# Reading an antibody interface with a bacterial DUF2642 protein

The target is a bacterial DUF2642 domain-containing protein, and the binder is an antibody Fv.

Target sequence: MDVSKALEVLRPLYGRDNIEIVTLDGRRVRGLIRSLKTTQALNRPSVKIERANGEIVKIAFDSIAEIIDHNVDPSR

Starting design: VH: QITLKESGPTLVKPTQTLTLTCTVSGFSLTYQAVHWIRQPPGKALEWLGVIYGYGTKKYNAAFMSRLTITKDNSKNQVVLTMNNMDPVDTATYYCARDTFLNVAFDYWGQGTLVTVSS VL: DIQMTQSPSSLSASVGDRVTITCKASQDIDNDLAWYQQKPGKAPKLLIYDATNRFTGVPDRFSGSGYGTDFTFTISSLQPEDIATYFCQQELTTPLTFGQGTKLEIK

A model of the two together, with the target as the first chain:
């Protein structure tokens, strides 16, 4: 997912729990949207997700295939 | 212009409940998180908690049993309530906005000193 | 909780000196580190975010470096108006935690 699209989708989800990110390689991470990191120089833009156990997972925006808001669509 | 301002009592007796209001301007509480942070005189800052745009809350476990953060988006107000105040709770209390895309605090209120004494 | 250990606790330097302050996290925090300046009776001011990025309007003499657990804040040429307490903050996880600060004085 390109940076502009990822920001468009994730920006309104900041601090929202029960969000799932599916990566291009099929990894699934579900939790609270903890932070969005957009840097212009050296770091890949990424999202940090806090899982229910407190673990922080970092996912680069360009590694994202799908973002699922389970608050809106619990069946997914 | 982005502003935050803390208001409430400056003197509280032990066991009383503290209520502080953070009034914000220049940004929307619907989208951005507000944190409460305190600083005892001459000591390090202590993070108390946060309320996010969707209303999700996180509290520091050390204060969790006596701390409540609420908000009213339409009034641009975030409210801290802290029960059972003790002299060790004497501090300057700040509200602060995190950066929209990062969790550093780009805008702070001026702070309000709350003294807890008999 | 992530502990932030800052050193030195105080230092005294002359105008024009290079000043260096360090901050160590008790666990890996990537680049999730901010640096603040606080003058007496005032709220903190954000100087550096994401370990290395200057916040808007912050002079070039302020810089940050580091990744993981070890971070450095530098003032390349100390100015009289830089008298303040400086501290780091980790932004990785709650509770958000702060270093205890470095009190900077001018000789």

The site on the target spans a helix (Arg11 to Leu13), the following loop (Tyr14 to Asp17), strands carrying Leu32, Arg34 to Lys37, Lys48, Glu50, Ile56 and Lys58, and a loop around Thr39 and Gln40. Numbering is sequential along each chain and follows no antibody scheme.

All structures and binding changes described here are computational predictions, not laboratory observations. Each mutant is compared with the parent sequence, meaning the best design up to that point.

## Heavy Y52E/Y54H

Q: What happens when two CDR-H2 tyrosines become glutamate and histidine?

A: Predicted affinity falls sharply, and the parent sequence stays. Heavy Tyr52 rests against target Tyr14 and Gly15, while heavy Tyr54 contacts target Pro12 and Arg16 and hydrogen-bonds to the Pro12 backbone. The mutant cannot be placed reliably on the target. Lost aromatic packing is a likely cause, though this pair cannot show which change matters more.

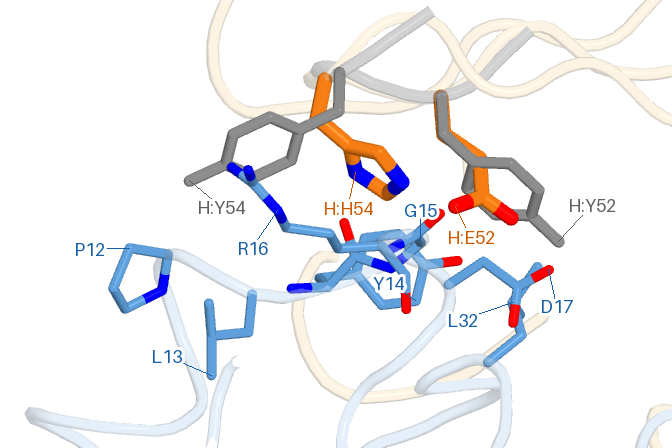
Heavy Y52E/Y54H laid onto the parent's pose near target Pro12 to Asp17, with old side chains gray, new ones orange and target residues blue. Throughout, dashed lines are the polar contacts of just the one model drawn; the text follows the consensus of the predictions, so the two can differ.

## Heavy Y52F and light D32I

Q: How does the design fare with phenylalanine in CDR-H2 and isoleucine in CDR-L1?

A: It ranks far lower and is dropped, with no dependable binding geometry. Phenylalanine keeps the ring that lay against target Tyr14 and Gly15 but lacks the hydroxyl. Isoleucine cannot form the salt bridges that light Asp32 makes with target Lys37 and Lys48. Either loss, or both, could be responsible.

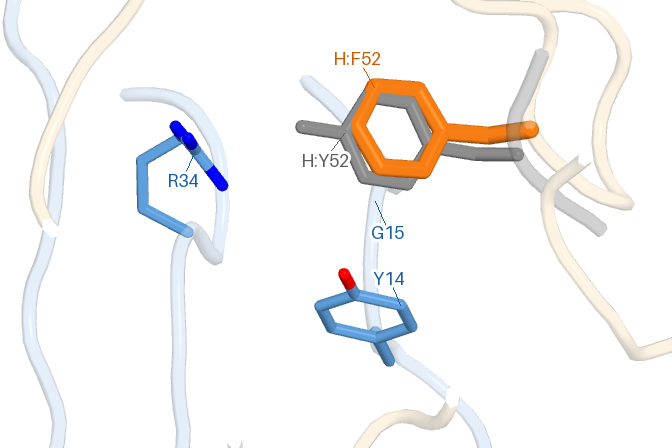
Heavy Y52F beside target Tyr14, Gly15 and Arg34.

## Light D30E/T93S

Q: What comes of a longer acid in CDR-L1 and a smaller alcohol in CDR-L3?

A: Predicted affinity is about the same, so the parent sequence stands. Light Glu30 keeps the salt bridges to target Lys48 and Lys58, and light Ser93 still touches target Ile56. Both changes preserve the original chemistry.

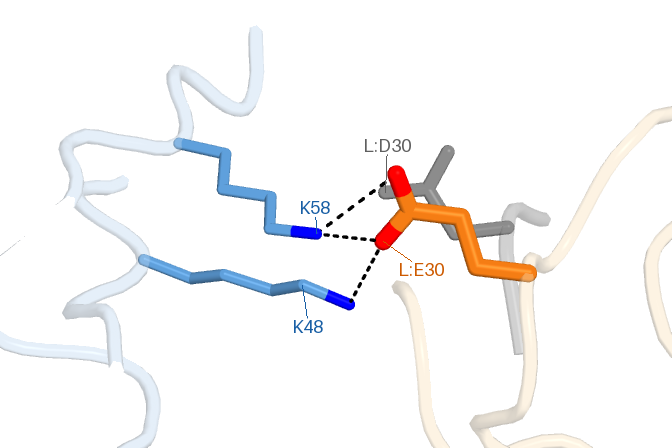
Light D30E with target Lys48 and Lys58.

## Light L96M

Q: Does exchanging a CDR-L3 leucine for methionine matter?

A: The mutant ranks level with the parent sequence and is not kept. Both hydrophobic side chains only graze target Arg34. Elsewhere, light Tyr49 gains contact with target Thr39, while light Thr93 loses target Ile56.

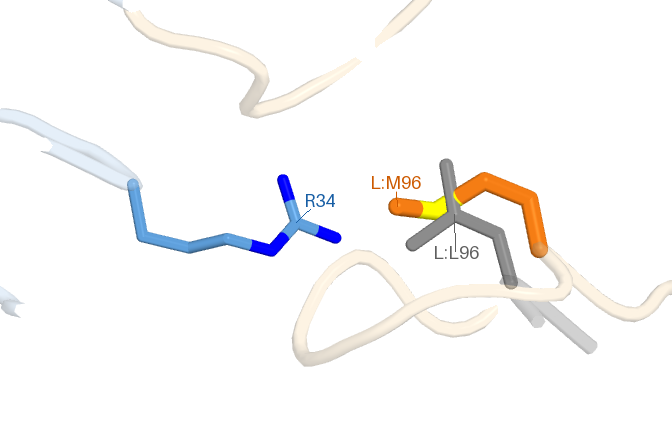
Light L96M near target Arg34.

## Light N53Y

Q: What does tyrosine do in place of a CDR-L2 asparagine?

A: Predicted binding hardly moves, and asparagine stays. Light Asn53 only brushes target Thr39, whereas tyrosine lies against it and hydrogen-bonds to the target Gln40 backbone. Added contacts do not necessarily raise a design's rank.

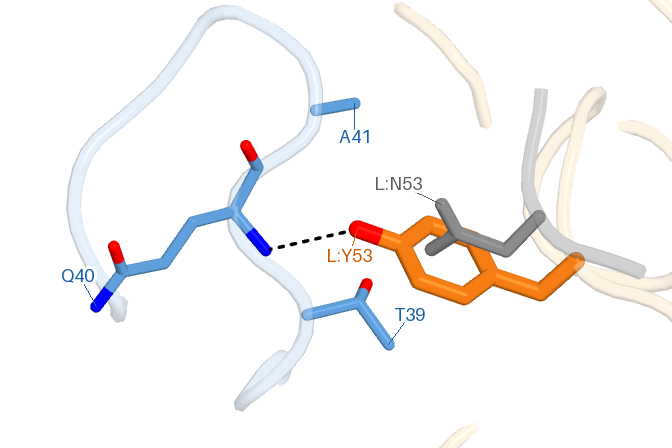
Light N53Y beside target Thr39, Gln40 and Ala41.

## Heavy Y52N

Q: What follows when asparagine alone replaces this CDR-H2 tyrosine?

A: The change is predicted to weaken binding greatly and is discarded. No reliable bound arrangement emerges. A small amide probably cannot cover target Tyr14 and Gly15 as the ring does, since glycine leaves exposed backbone that suits a flat aromatic partner.

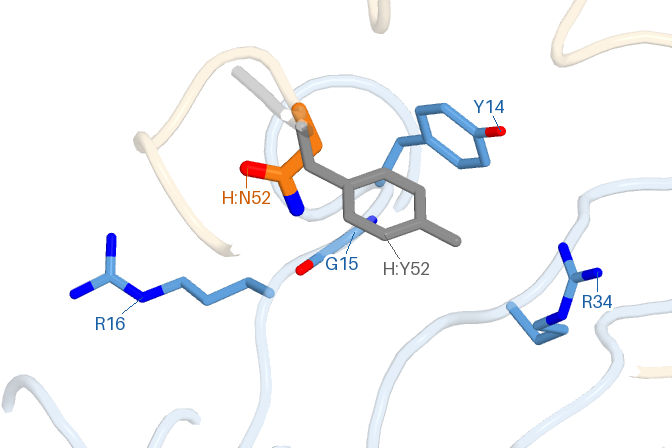
Heavy Y52N laid onto the parent's pose, with target Tyr14, Gly15, Arg16 and Arg34.

## Heavy Y54T/T56R

Q: How do threonine and arginine fare at these CDR-H2 positions?

A: The mutant underperforms in silico and is set aside. Heavy Thr54 still touches target Arg16 but loses Pro12. Heavy Arg56 trades a hydrogen bond to the target Gly15 backbone for a salt bridge with Asp17 and contact with Leu32. Light Asp30 and Leu92 also lose target Lys48. The new charge pair apparently fails to repay these losses.

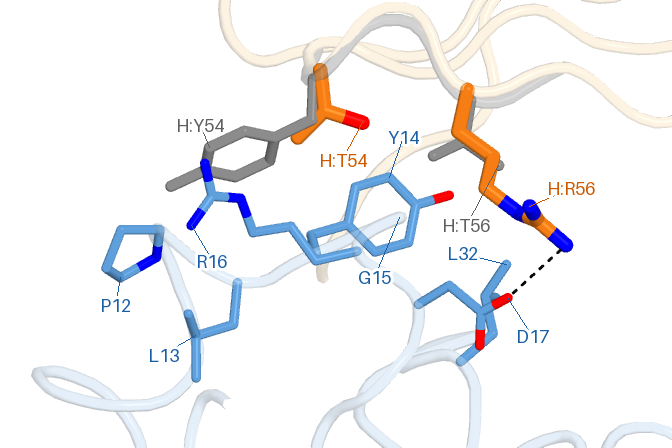
Heavy Y54T/T56R with target Pro12 to Asp17 and Leu32.

## Heavy K58R

Q: What is the effect of swapping lysine for arginine in CDR-H2?

A: Predicted affinity rises, and this mutant becomes the parent sequence. Heavy Lys58 forms a salt bridge with target Glu50 alone, while arginine reaches both Glu50 and Asp17. Its broad guanidinium group seems well suited to spanning the two acids.

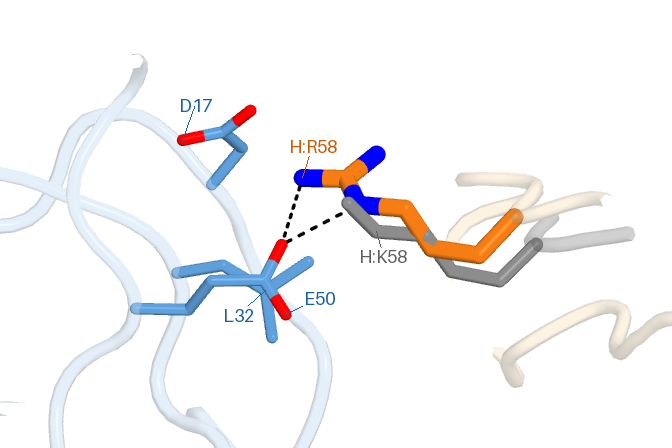
Heavy K58R with target Asp17, Leu32 and Glu50.

## Heavy N102Y and light T93N

Q: What if CDR-H3 gains a tyrosine and CDR-L3 an asparagine?

A: The ranking is essentially unchanged, and neither is carried forward. Heavy Asn102 skims target Leu36 and Lys37, and tyrosine finds no lasting partner. Light Asn93 keeps contact with target Ile56 and adds a hydrogen bond to the Gly54 backbone, while heavy Leu101 loses its packing against target Leu36.

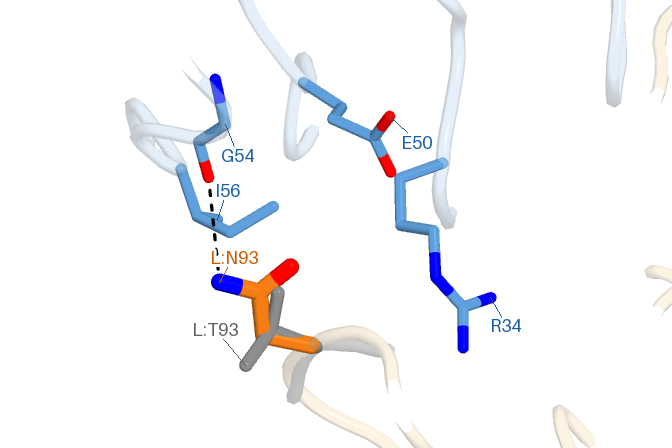
Light T93N near target Arg34, Glu50, Gly54 and Ile56.

## Heavy R58L

Q: How does leucine compare with arginine at this CDR-H2 position?

A: Predicted affinity decreases, so arginine stays. The salt bridges to target Asp17 and Glu50 vanish, and leucine scarcely reaches target Leu32 or Glu50. Heavy Tyr54 gains a hydrogen bond to target Arg16, but light Asp30 loses target Lys48. This acidic patch appears to prefer a positive partner.

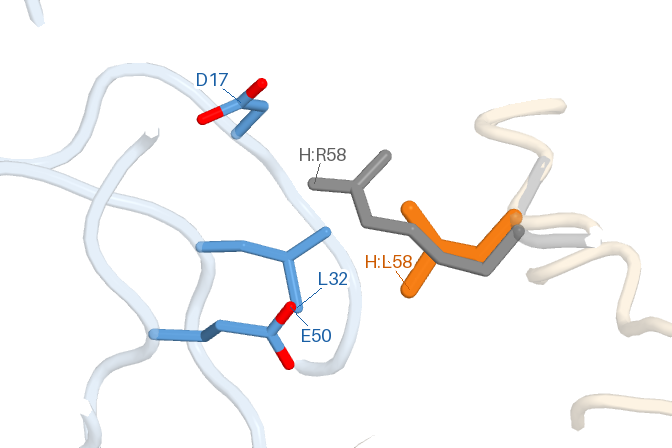
Heavy R58L with target Asp17, Leu32 and Glu50.

## Light D50Y/L92D

Q: What results from removing an acid in CDR-L2 and adding one in CDR-L3?

A: The mutant performs much like the parent sequence in silico and is not adopted. Light Tyr50 gives up the salt bridge to target Lys37 and hydrogen-bonds to the Leu36 backbone. Light Asp92 replaces packing against target Lys48 and Ile56 with a salt bridge to Lys48. Light Asp30 and Glu91 lose their bridges to target Lys48 and Lys37, respectively, so gains and losses may cancel.

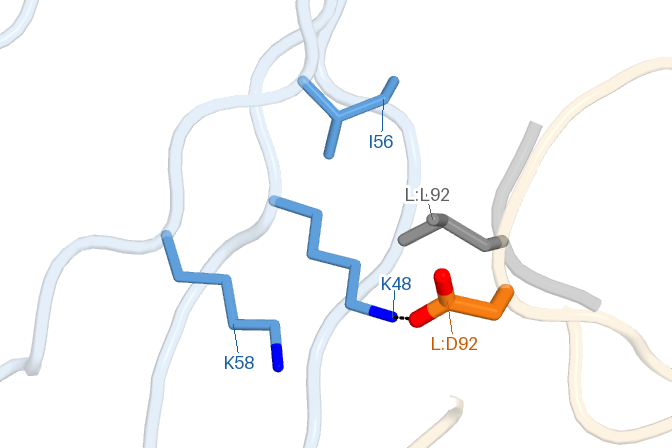
Light L92D beside target Lys48, Ile56 and Lys58.

## Heavy F105L

Q: Does turning a CDR-H3 phenylalanine into leucine alter anything?

A: Predicted affinity holds steady, and the parent sequence remains. Neither side chain makes a persistent contact with the target, which fits the neutral result.

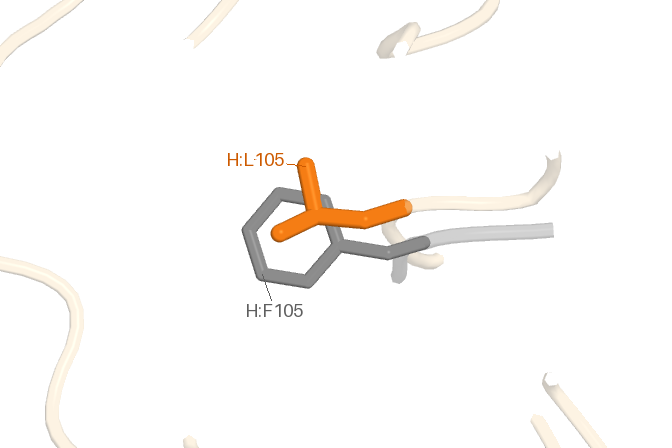
Heavy F105L, with no target residue near enough to draw.

## Heavy Y31G/V103D

Q: What do glycine in CDR-H1 and aspartate in CDR-H3 do together?

A: They are predicted to strengthen binding, and both enter the parent sequence. Heavy Val103 merely leans on target Arg34, whereas aspartate forms salt bridges with Arg34 and Lys48. Heavy position 31 hardly touches target Tyr14 before or after. Among other shifts, heavy Phe100 gains a backbone hydrogen bond with target Leu36, light Asp32 gains target Lys58, and light Asp30 loses target Lys48. Charge pairing is a plausible explanation, but neither change is tested alone.

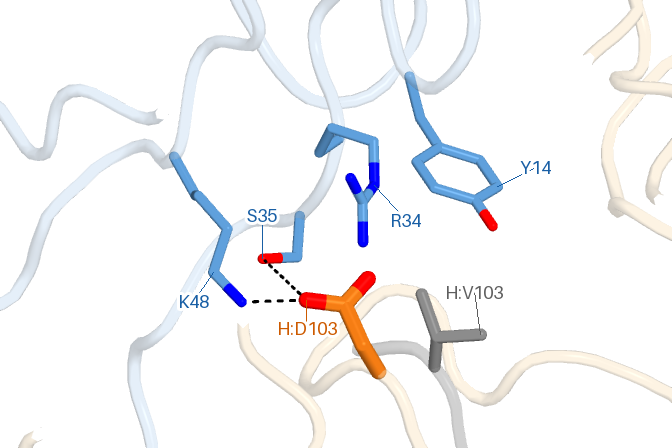
Heavy V103D with target Tyr14, Arg34, Ser35 and Lys48.

## Heavy D103W

Q: What happens with tryptophan at the same CDR-H3 position?

A: The mutant ranks lower, and aspartate is retained. The salt bridges to target Arg34 and Lys48 disappear, and the indole finds no stable contact. Light Leu92 and Thr93 also lose target Ile56. This suggests that negative charge serves better than bulk here.

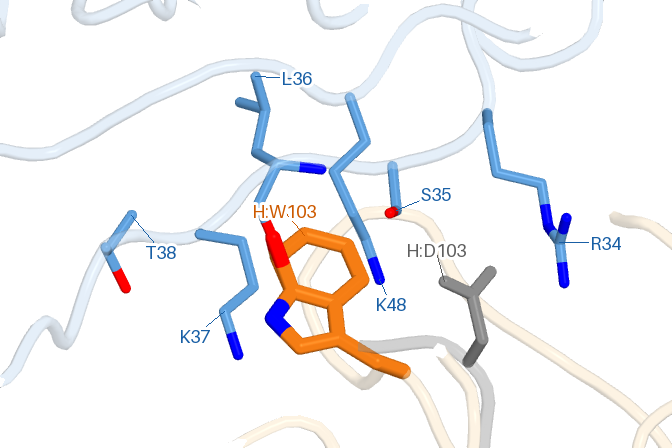
Heavy D103W near target Arg34 to Thr38 and Lys48.

## Heavy L101F and light N53S

Q: How does the design respond to phenylalanine in CDR-H3 and serine in CDR-L2?

A: Predicted binding is comparable, so the parent sequence is kept. Both leucine and phenylalanine at heavy 101 only skirt target Ser35 to Thr38, and light Ser53 loses an already faint contact with target Thr39. Elsewhere, light Glu91 gains a salt bridge to target Lys37, while light Leu92 loses target Ile56.

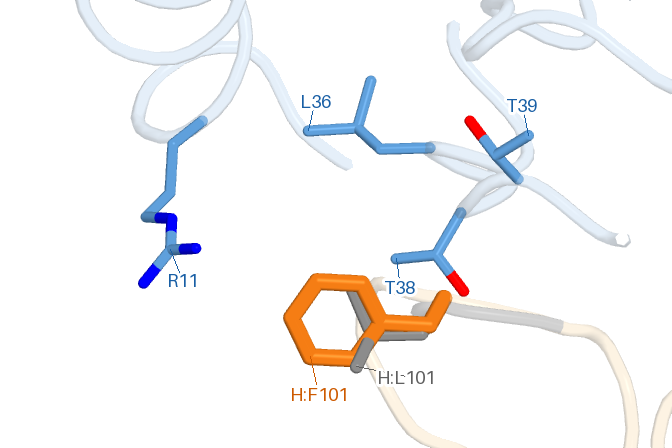
Heavy L101F with target Arg11, Leu36, Thr38 and Thr39.

## Heavy D98S

Q: What does serine do in place of this CDR-H3 aspartate?

A: It outperforms the parent sequence in silico and is carried forward. Both residues hydrogen-bond to target Tyr14, but now the heavy Thr99 backbone does too. Light Asn31 and Asn53 gain contacts with target Gln40 and Thr39, respectively, while light Thr93 loses target Ile56. A small neutral hydroxyl may keep the bond without the cost of burying a charge.

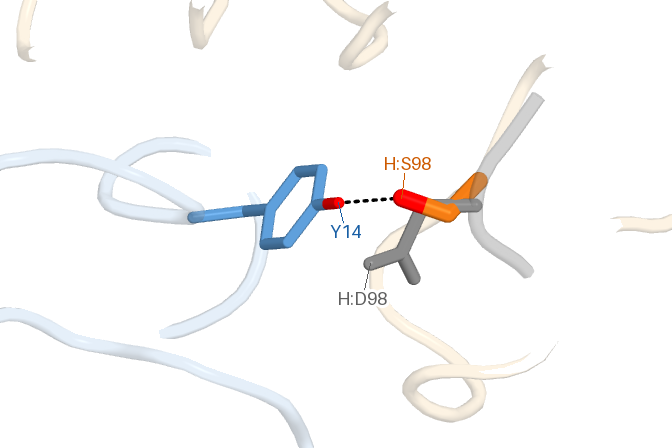
Heavy D98S beside target Tyr14.

## Heavy F100N

Q: What if a nearby CDR-H3 phenylalanine becomes asparagine?

A: Predicted affinity barely shifts, and phenylalanine stays. Asparagine loses target Arg11 but still contacts Tyr14 and Leu36, and the backbone-to-backbone hydrogen bond with Leu36 survives. The main chain may matter more here than the ring.

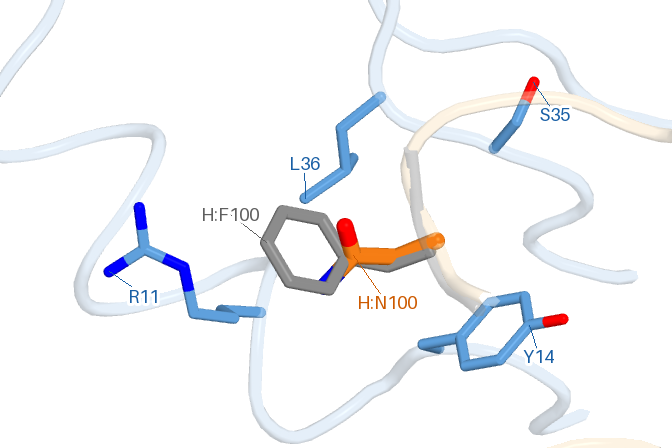
Heavy F100N with target Arg11, Tyr14, Ser35 and Leu36.

## Heavy R58K and light E91D

Q: What comes of restoring lysine in CDR-H2 while shortening a CDR-L3 acid?

A: The mutant ranks about equal and is not kept. Heavy Lys58 holds target Glu50 but loses Asp17 and Leu32, and heavy Asp103 loses target Lys48. Light Asp91 keeps a backbone hydrogen bond to target Lys48 and adds one to Arg34. That might offset arginine's earlier advantage, but the contacts do not settle it.

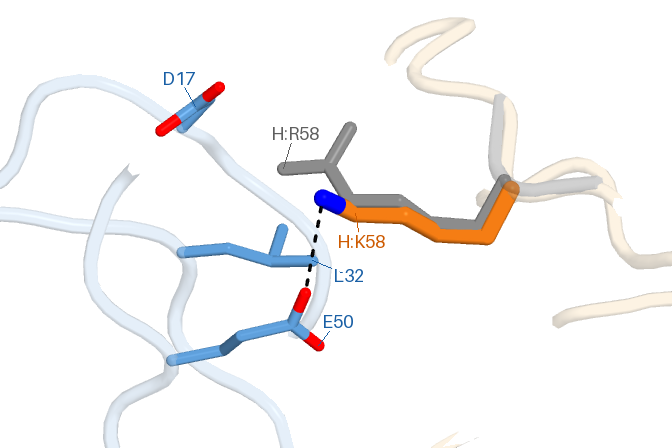
Heavy R58K near target Asp17, Leu32 and Glu50.

## Heavy Y31G/K58R/D98S/V103D

The best design overall carries these four heavy-chain changes and the original light chain. It ranks far higher than the start, and its interface is predicted with confidence.

Final design: VH: QITLKESGPTLVKPTQTLTLTCTVSGFSLTGQAVHWIRQPPGKALEWLGVIYGYGTKRYNAAFMSRLTITKDNSKNQVVLTMNNMDPVDTATYYCARSTFLNDAFDYWGQGTLVTVSS VL: DIQMTQSPSSLSASVGDRVTITCKASQDIDNDLAWYQQKPGKAPKLLIYDATNRFTGVPDRFSGSGYGTDFTFTISSLQPEDIATYFCQQELTTPLTFGQGTKLEIK

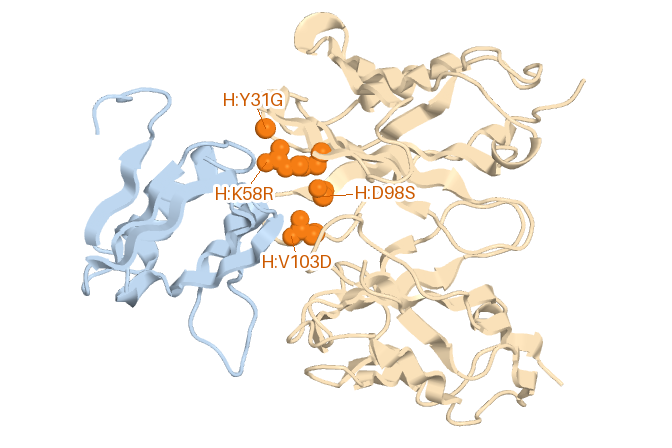
The whole final complex, with the target pale blue, the binder pale orange and side chains that differ from the start as orange spheres.

## What this target wants from a binder

Along target Pro12 to Arg16, the predictions favor tyrosines at heavy 52 and 54, with heavy Thr56 bonding to the target backbone. Beside target Tyr14, they prefer neutral serine to aspartate at heavy 98, while the backbones of heavy 99 and 100 bond to target Tyr14 and Leu36.

Elsewhere they favor complementary charge. Heavy 58 is best served by a positive side chain, preferably arginine, facing target Asp17 and Glu50. Aspartate at heavy 103, introduced alongside heavy Gly31, suits target Arg34 and Lys48. Light Asp30, Asp32 and Asp50 meet the target's lysines, although Asp30 and Asp50 can each be replaced in a paired change at little predicted cost.

The predictions argue against replacing the CDR-H2 tyrosines, especially heavy Tyr52, and against hydrophobic residues at heavy 58 or 103. Removing light Asp32 is also suspect, though untested alone. The changes tried at heavy 100, 101, 102 and 105 and at light 53, 93 and 96 leave predicted affinity about where it was.